Student: The target is an NAD(P)H-dependent oxidoreductase from Deinococci: MTRLVLVVAHPDAGSFGHALAAATEAAATAAGATVRRHDLYADGFDPRMPASEVGTTTFADALTARYAAEVLAADALVVVHPVWFFQVPAALKGWVDRVLREGVVYRLGGGGAVEGLLAARAALVLNTANSPLEVEEGLGDPLDVFWRRVVFGYGGVRDVRRLRFAKVADSTPAARAAWLEEARGAVTALVSDLRHGG

The starting minibinder is: VTIDPEDLERSLANIAKFHNITSGPNAGVTLDQGLFFLAVVLSLDPGDDPDEEEQDEFRERYAALADPETGKITFEQLEELLREMLQ

Predicted structure:
């Protein structure tokens, strides 16, 4: 059975980000995947790195340890988040800091060599933003570097797919419905590729 | 509670990987770690514990295997315990 981790980082359950998360979870399940949801706000996830975790592979709380165990077991990750100040929300950065830290999802060798420890073969990142895409691109697309080269690159995941939904605050219901269908299609394709070796 | 055998074996391989990363391949398993792994294999929602009957069954089986000097079981013993309990 294909296993997905779905990370959702929006404080408002009524947000378009949560609508995307629900649509992708339903589509993944319909395609034959098991989905484990990391809803950072609803789960009460603490983004603050405790001192006891710095430089260790231990976890200060069971929720964060459960997140790490599920991430290491996943065949793919799906991440749904708003673009805040051209970056991830603080809650999601804390998830990266604590769950995806050195020793857990990657190791450093001599000379700066990097060994990724994720079993995942692919990742899908769904971004919602109020600004036009051209603004983000004019700044050098910092989230593409962050997800593709830093987070998933260090973890050993080379297949990183992104969907970016811009001008969400000004969007129509028809546009949002089309974006939900695009997200469903992307997740269905992701699960199909994992099941067919692709 | 029972789990499909193929899903159980994959889950056992996954917790073995997690244990190796966080504790080391030859590290013993404490009761608290064992209960954590039970919750992971059962695929419980974050923050949820196994029900009281499942926890009591696990504790009883764990106690029968635990090394009297260290209070721990081996990871191999944990795997077999979970197979017997959930298969």

Tutor: All structures and binding outcomes here are computer predictions, not measurements.

Student: What happens in the first step, with S11F, K17T and D45T?

Tutor: Binder Ser11 hydrogen-bonds to target Arg3, Lys17 bonds to the backbone of target Leu117, and Asp45 grazes target Arg36 and Arg66. The variant is predicted to bind worse, so the starting sequence remains the working design. It has no reliable placement, but phenylalanine cannot make serine's bond, and threonine probably lacks lysine's reach.

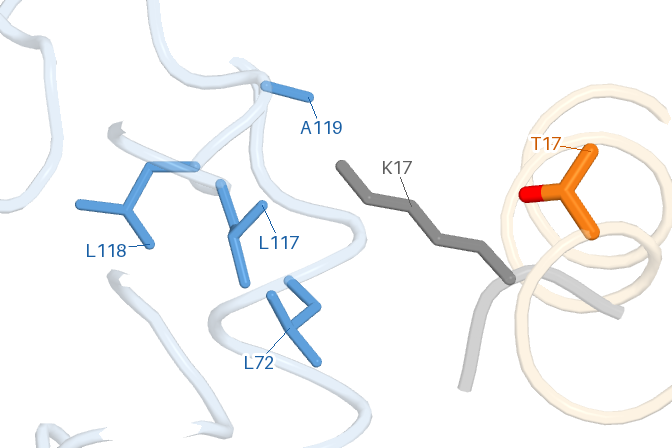
K17T is overlaid on the earlier pose near target Leu72 and Leu117, with the old side chain gray, the new one orange and target residues blue. Each close-up shows one of several predicted models, with close polar atoms joined by dashes; some don't hold up in repeat predictions, and the text doesn't count them.

Student: What about R10S with D45N?

Tutor: Binder Arg10 forms a salt bridge with target Asp75, bonds to the target's Met1 backbone and lies against its Arg3 despite their like charges. Binder Asp45 is peripheral. This pair comes out behind in the prediction and is dropped. Its pose is uncertain, though short, neutral serine would presumably forfeit the salt bridge.

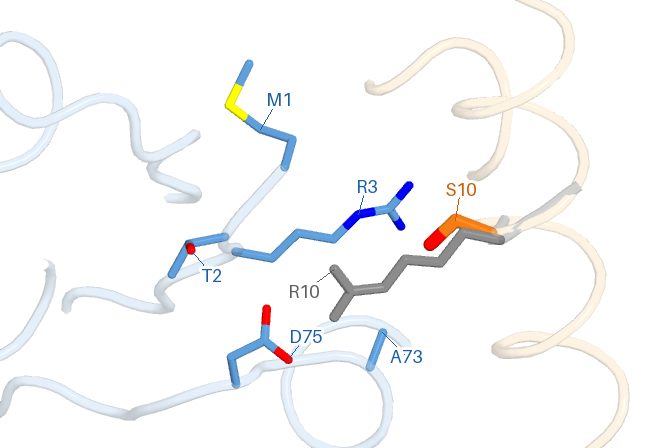
R10S is overlaid on the earlier pose beside target Met1, Arg3 and Asp75.

Student: And Q55A alone?

Tutor: Gln55, in the binder's third helix, has no lasting contact with the target. The variant is predicted to bind better and becomes the working design. Ala55 makes no lasting contact either, so the interface offers no explanation, although alanine's preference for helices may help.

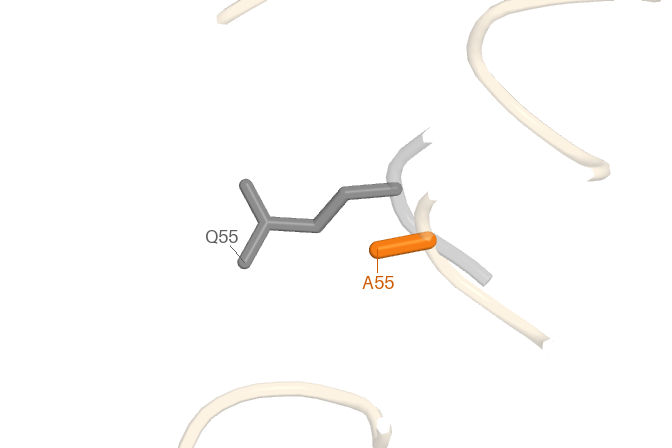
Q55A is shown with no target residue close enough to draw.

Student: How do R10I and L44A fare?

Tutor: Binder Arg10 engages target Met1, Arg3, Ala73 and Asp75, while Leu44 in the second helix bonds through its backbone to target Arg36 and Arg66. Predicted binding is far worse, and neither substitution stays. No dependable pose emerges. Losing arginine's charge and hydrogen bonds is a plausible cause, but shortening Leu44 may contribute.

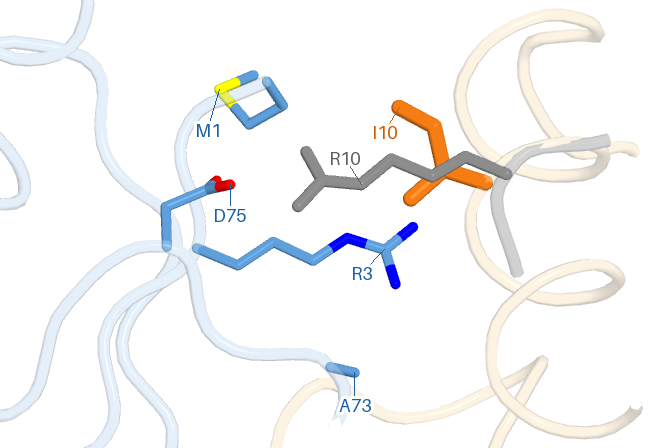
R10I is overlaid on the earlier pose among target Met1, Arg3, Ala73 and Asp75.

Student: What do D4E and Y62F do?

Tutor: Neither binder residue, Asp4 in a loop or Tyr62 in the third helix, touches the target consistently. The pair comes out far ahead in the prediction and is kept. The new residues also lack steady contacts, but others rearrange. Binder Asp7 gains a bond to the target's Met1 backbone, Ile21 meets target Val104, and Ser43 bonds to target Glu70. Binder Ser43 and Leu44 lose their earlier backbone bonds. The effect seems indirect, and neither substitution can be credited alone.

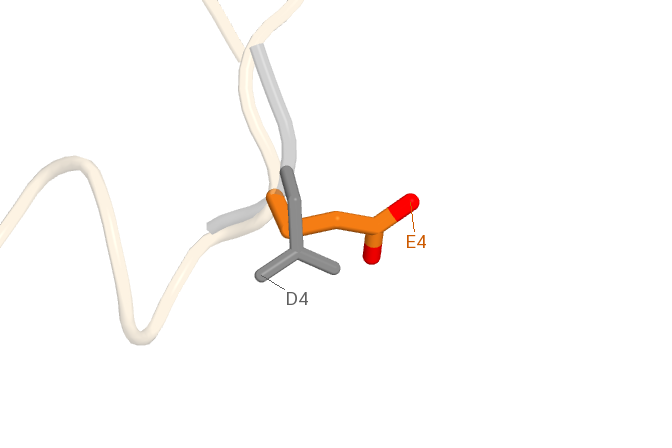
D4E appears without any target residue in drawing range.

Student: What about F18Y, I21T and D45V?

Tutor: In the binder's first helix, Phe18 rests on target Phe59, Ala65, Ala68 and Ala69, and Ile21 contacts target Thr57 and Val104. Binder Asp45 now forms a salt bridge with target Arg3. The variant is predicted to bind far worse and is discarded. Its placement is unresolved, but tyrosine's hydroxyl may suit that nonpolar patch poorly, and the other substitutions remove hydrophobic bulk and a charge.

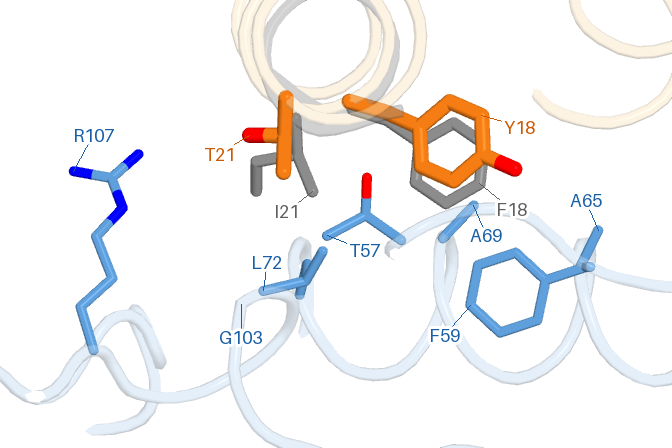
F18Y and I21T are overlaid on the earlier pose near target Thr57, Phe59, Ala69 and Leu72.

Student: And the step with N14A, L44Y and D45E?

Tutor: Binder Asn14 and Leu44 both lean on target Ala73, while Leu44 and Asp45 engage target Arg3. The prediction puts this variant far behind, leaving the working design unchanged. Without a trustworthy pose the cause is unclear. Tyrosine might crowd the space leucine fills, while alanine offers less surface than asparagine.

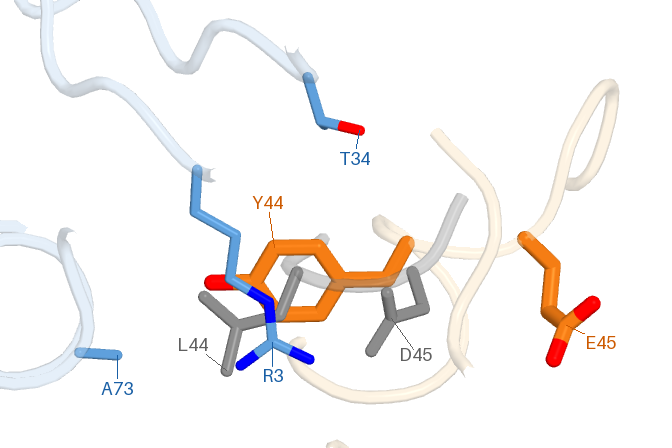
L44Y and D45E are overlaid on the earlier pose by target Arg3, Thr34 and Ala73.

Student: What comes of L44F with G47F?

Tutor: Binder Leu44 sits against target Arg3 and Ala73, and Gly47, in the following loop, bonds through its backbone to target Arg36. These substitutions are predicted to make binding far worse and are set aside. No convincing arrangement appears. An aromatic ring at position 44 may again be too bulky, or the loop may need glycine's flexibility.

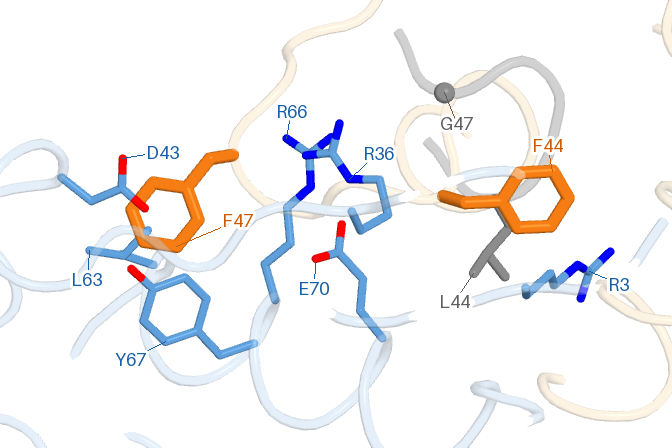
G47F and L44F are overlaid on the earlier pose near target Arg3, Arg36, Arg66 and Glu70.

Student: How about F37Y, D45N and P46I?

Tutor: Of these residues in the binder's second helix, only Asp45 has a steady partner, target Arg3. The trio comes out ahead in the prediction and joins the working design. Binder Asn45 replaces the salt bridge with a hydrogen bond, Ile46 brushes target Thr34, and Tyr37 finds no regular partner. Binder Asn14 and the Leu44 backbone also gain bonds to target Arg3. That network may outweigh the lost charge pairing, though no substitution is isolated.

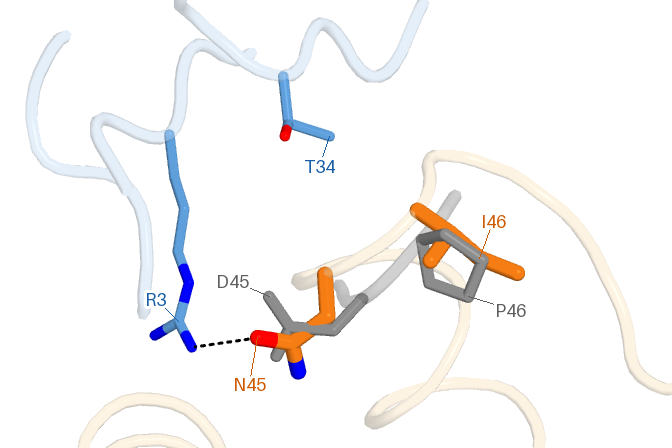
D45N and P46I are shown with target Arg3 and Thr34.

Student: What happens with I21N and F36V?

Tutor: Binder Ile21 lies against target Thr57 and Val104, with its backbone bonded to the former. Binder Phe36 covers target Ala65, Arg66 and Ala69. The variant is predicted to bind better, so both substitutions carry forward. Asn21 bonds to the target's Val104 backbone, and Val36 meets target Ala62 and Arg66. Binder Lys17 and Phe18 gain contact with target Leu72, and Phe18 with target Val104, while Thr22 leaves target Phe59. The first helix may be settling more snugly, through either substitution or both.

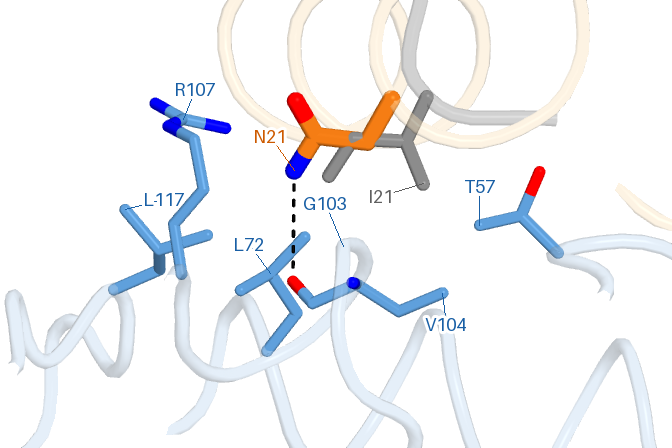
I21N is shown near target Thr57, Leu72 and Val104.

Student: What about F18N, N21I and S43V?

Tutor: Binder Phe18 spans target Phe59, Ala68, Ala69, Leu72 and Val104, and Asn21 bonds to that valine's backbone. Binder Ser43 touches target Arg36 and bonds to target Glu70. This step falls far behind in the prediction and is rejected. Its contacts cannot be assigned reliably. Asparagine probably covers the hydrophobic patch poorly, and the other substitutions remove hydrogen-bonding groups.

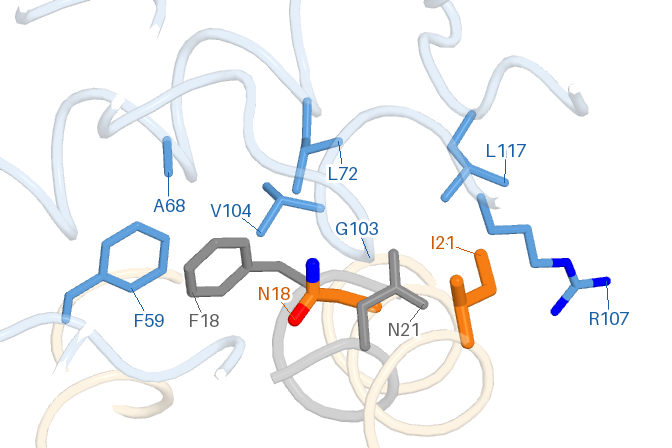
F18N and N21I are shown with target Phe59, Ala68, Leu72 and Val104.

Student: And D7W with N21T?

Tutor: Binder Asp7 bonds through its backbone to target Arg3, while Asn21 uses its side chain to reach the target's Val104 backbone. Predicted binding is worse, so the working design stands. Trp7 keeps the backbone bond and touches target Met1, while Thr21 bonds through its backbone to target Thr57. Binder Lys17 loses target Leu72, Phe18 loses target Val104, and Thr22 loses its bond to target Thr57, suggesting a looser fit along the first helix.

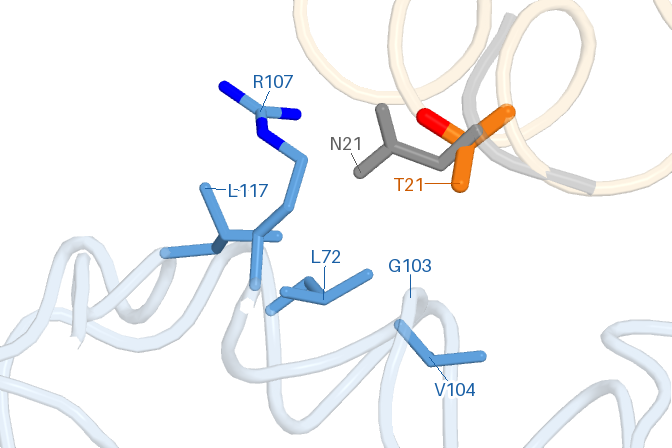
N21T is shown beside target Leu72, Gly103 and Val104.

Student: How do R10N and S43H turn out?

Tutor: Binder Arg10 contacts target Met1, Arg3 and Asp75, and Ser43 contacts target Arg36 and Glu70. The pair is predicted to bind far worse and is not kept. There is no credible pose to inspect, but asparagine cannot form the salt bridge, and histidine may be too large for serine's place.

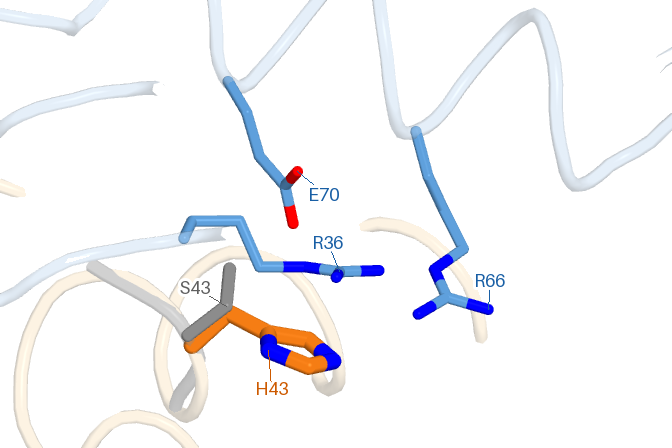
S43H is shown among target Arg36, Arg66 and Glu70.

Student: What do F18L and D49N do?

Tutor: Binder Phe18 covers the hydrophobic patch, and Asp49, in a loop, forms a salt bridge with target Arg66. The variant comes out far behind in the prediction and is dropped. Leu18 retains only target Phe59, and Asn49 merely skims target Ala62. The binder shifts, gaining contacts such as Val40 on target Ala65, but its Arg10 loses the bonds to target Met1 and Asp75. Losing the ring, the charge or both may unseat it.

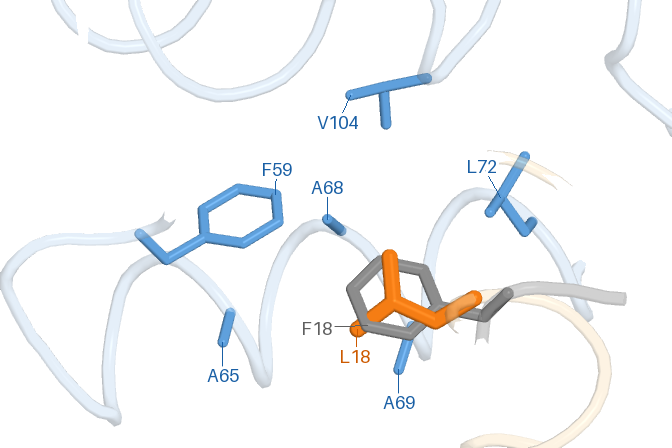
F18L is shown with target Phe59, Ala68, Ala69, Leu72 and Val104.

Student: What about K17R with N21A?

Tutor: Binder Lys17 rests on target Leu72 and bonds to the target's Leu117 backbone, while Asn21 bonds to its Val104 backbone. The prediction is about level, and the working design stays. Arg17 preserves the bond to target Leu117, and Ala21 bonds through its backbone to target Thr57. Binder Asp7 gains a bond to target Met1, while binder Thr22 and Leu44 lose contacts. These changes may balance out, and Asn21 appears replaceable in this combination.

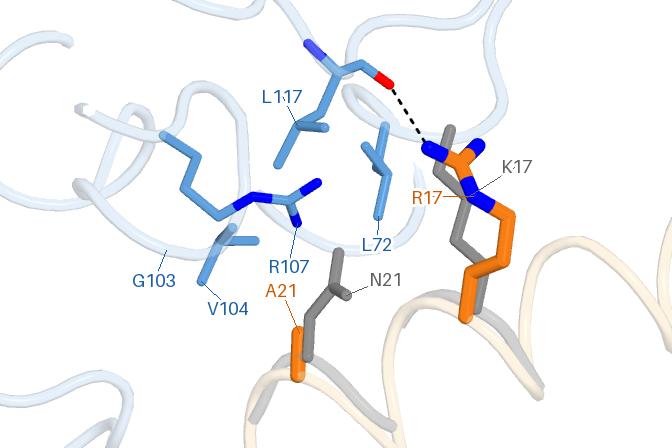
N21A and K17R are shown near target Leu72, Val104 and Leu117.

Student: Which design is best overall?

Tutor: The one carrying D4E, I21N, F36V, F37Y, D45N, P46I, Q55A and Y62F, which is predicted to bind far better than the start: VTIEPEDLERSLANIAKFHNNTSGPNAGVTLDQGLVYLAVVLSLNIGDDPDEEEADEFRERFAALADPETGKITFEQLEELLREMLQ

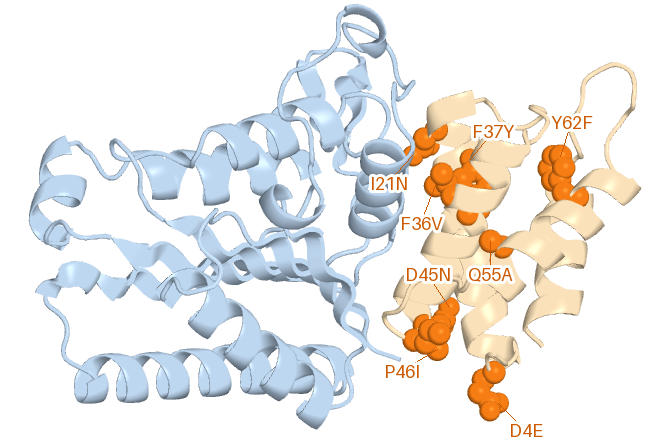
The final complex shows the target in pale blue and the binder in pale orange, with substituted side chains as orange spheres.

Student: What does this target want from a binder?

Tutor: The predictions favor phenylalanine at binder position 18, covering the target's nonpolar patch around Phe59, Leu72 and Val104, and arginine at 10, pairing with target Asp75. They favor surrounding target Arg3 with hydrogen-bond partners, binder Ser11, Asn14 and Asn45, with Leu44 alongside. A small polar residue at binder position 43 suits target Glu70, an acid at 49 suits target Arg66, and a long basic side chain at 17 reaches the target's Leu117 backbone. Binder Asn21 with Val36 does well, though position 21 allows some variety, and substitutions away from the interface can help.

Most substitutions come in groups, so these individual preferences are inferences. With that caution, the predictions argue against replacing binder Phe18 or Arg10, enlarging Ser43, or putting aromatic rings at positions 44 and 47.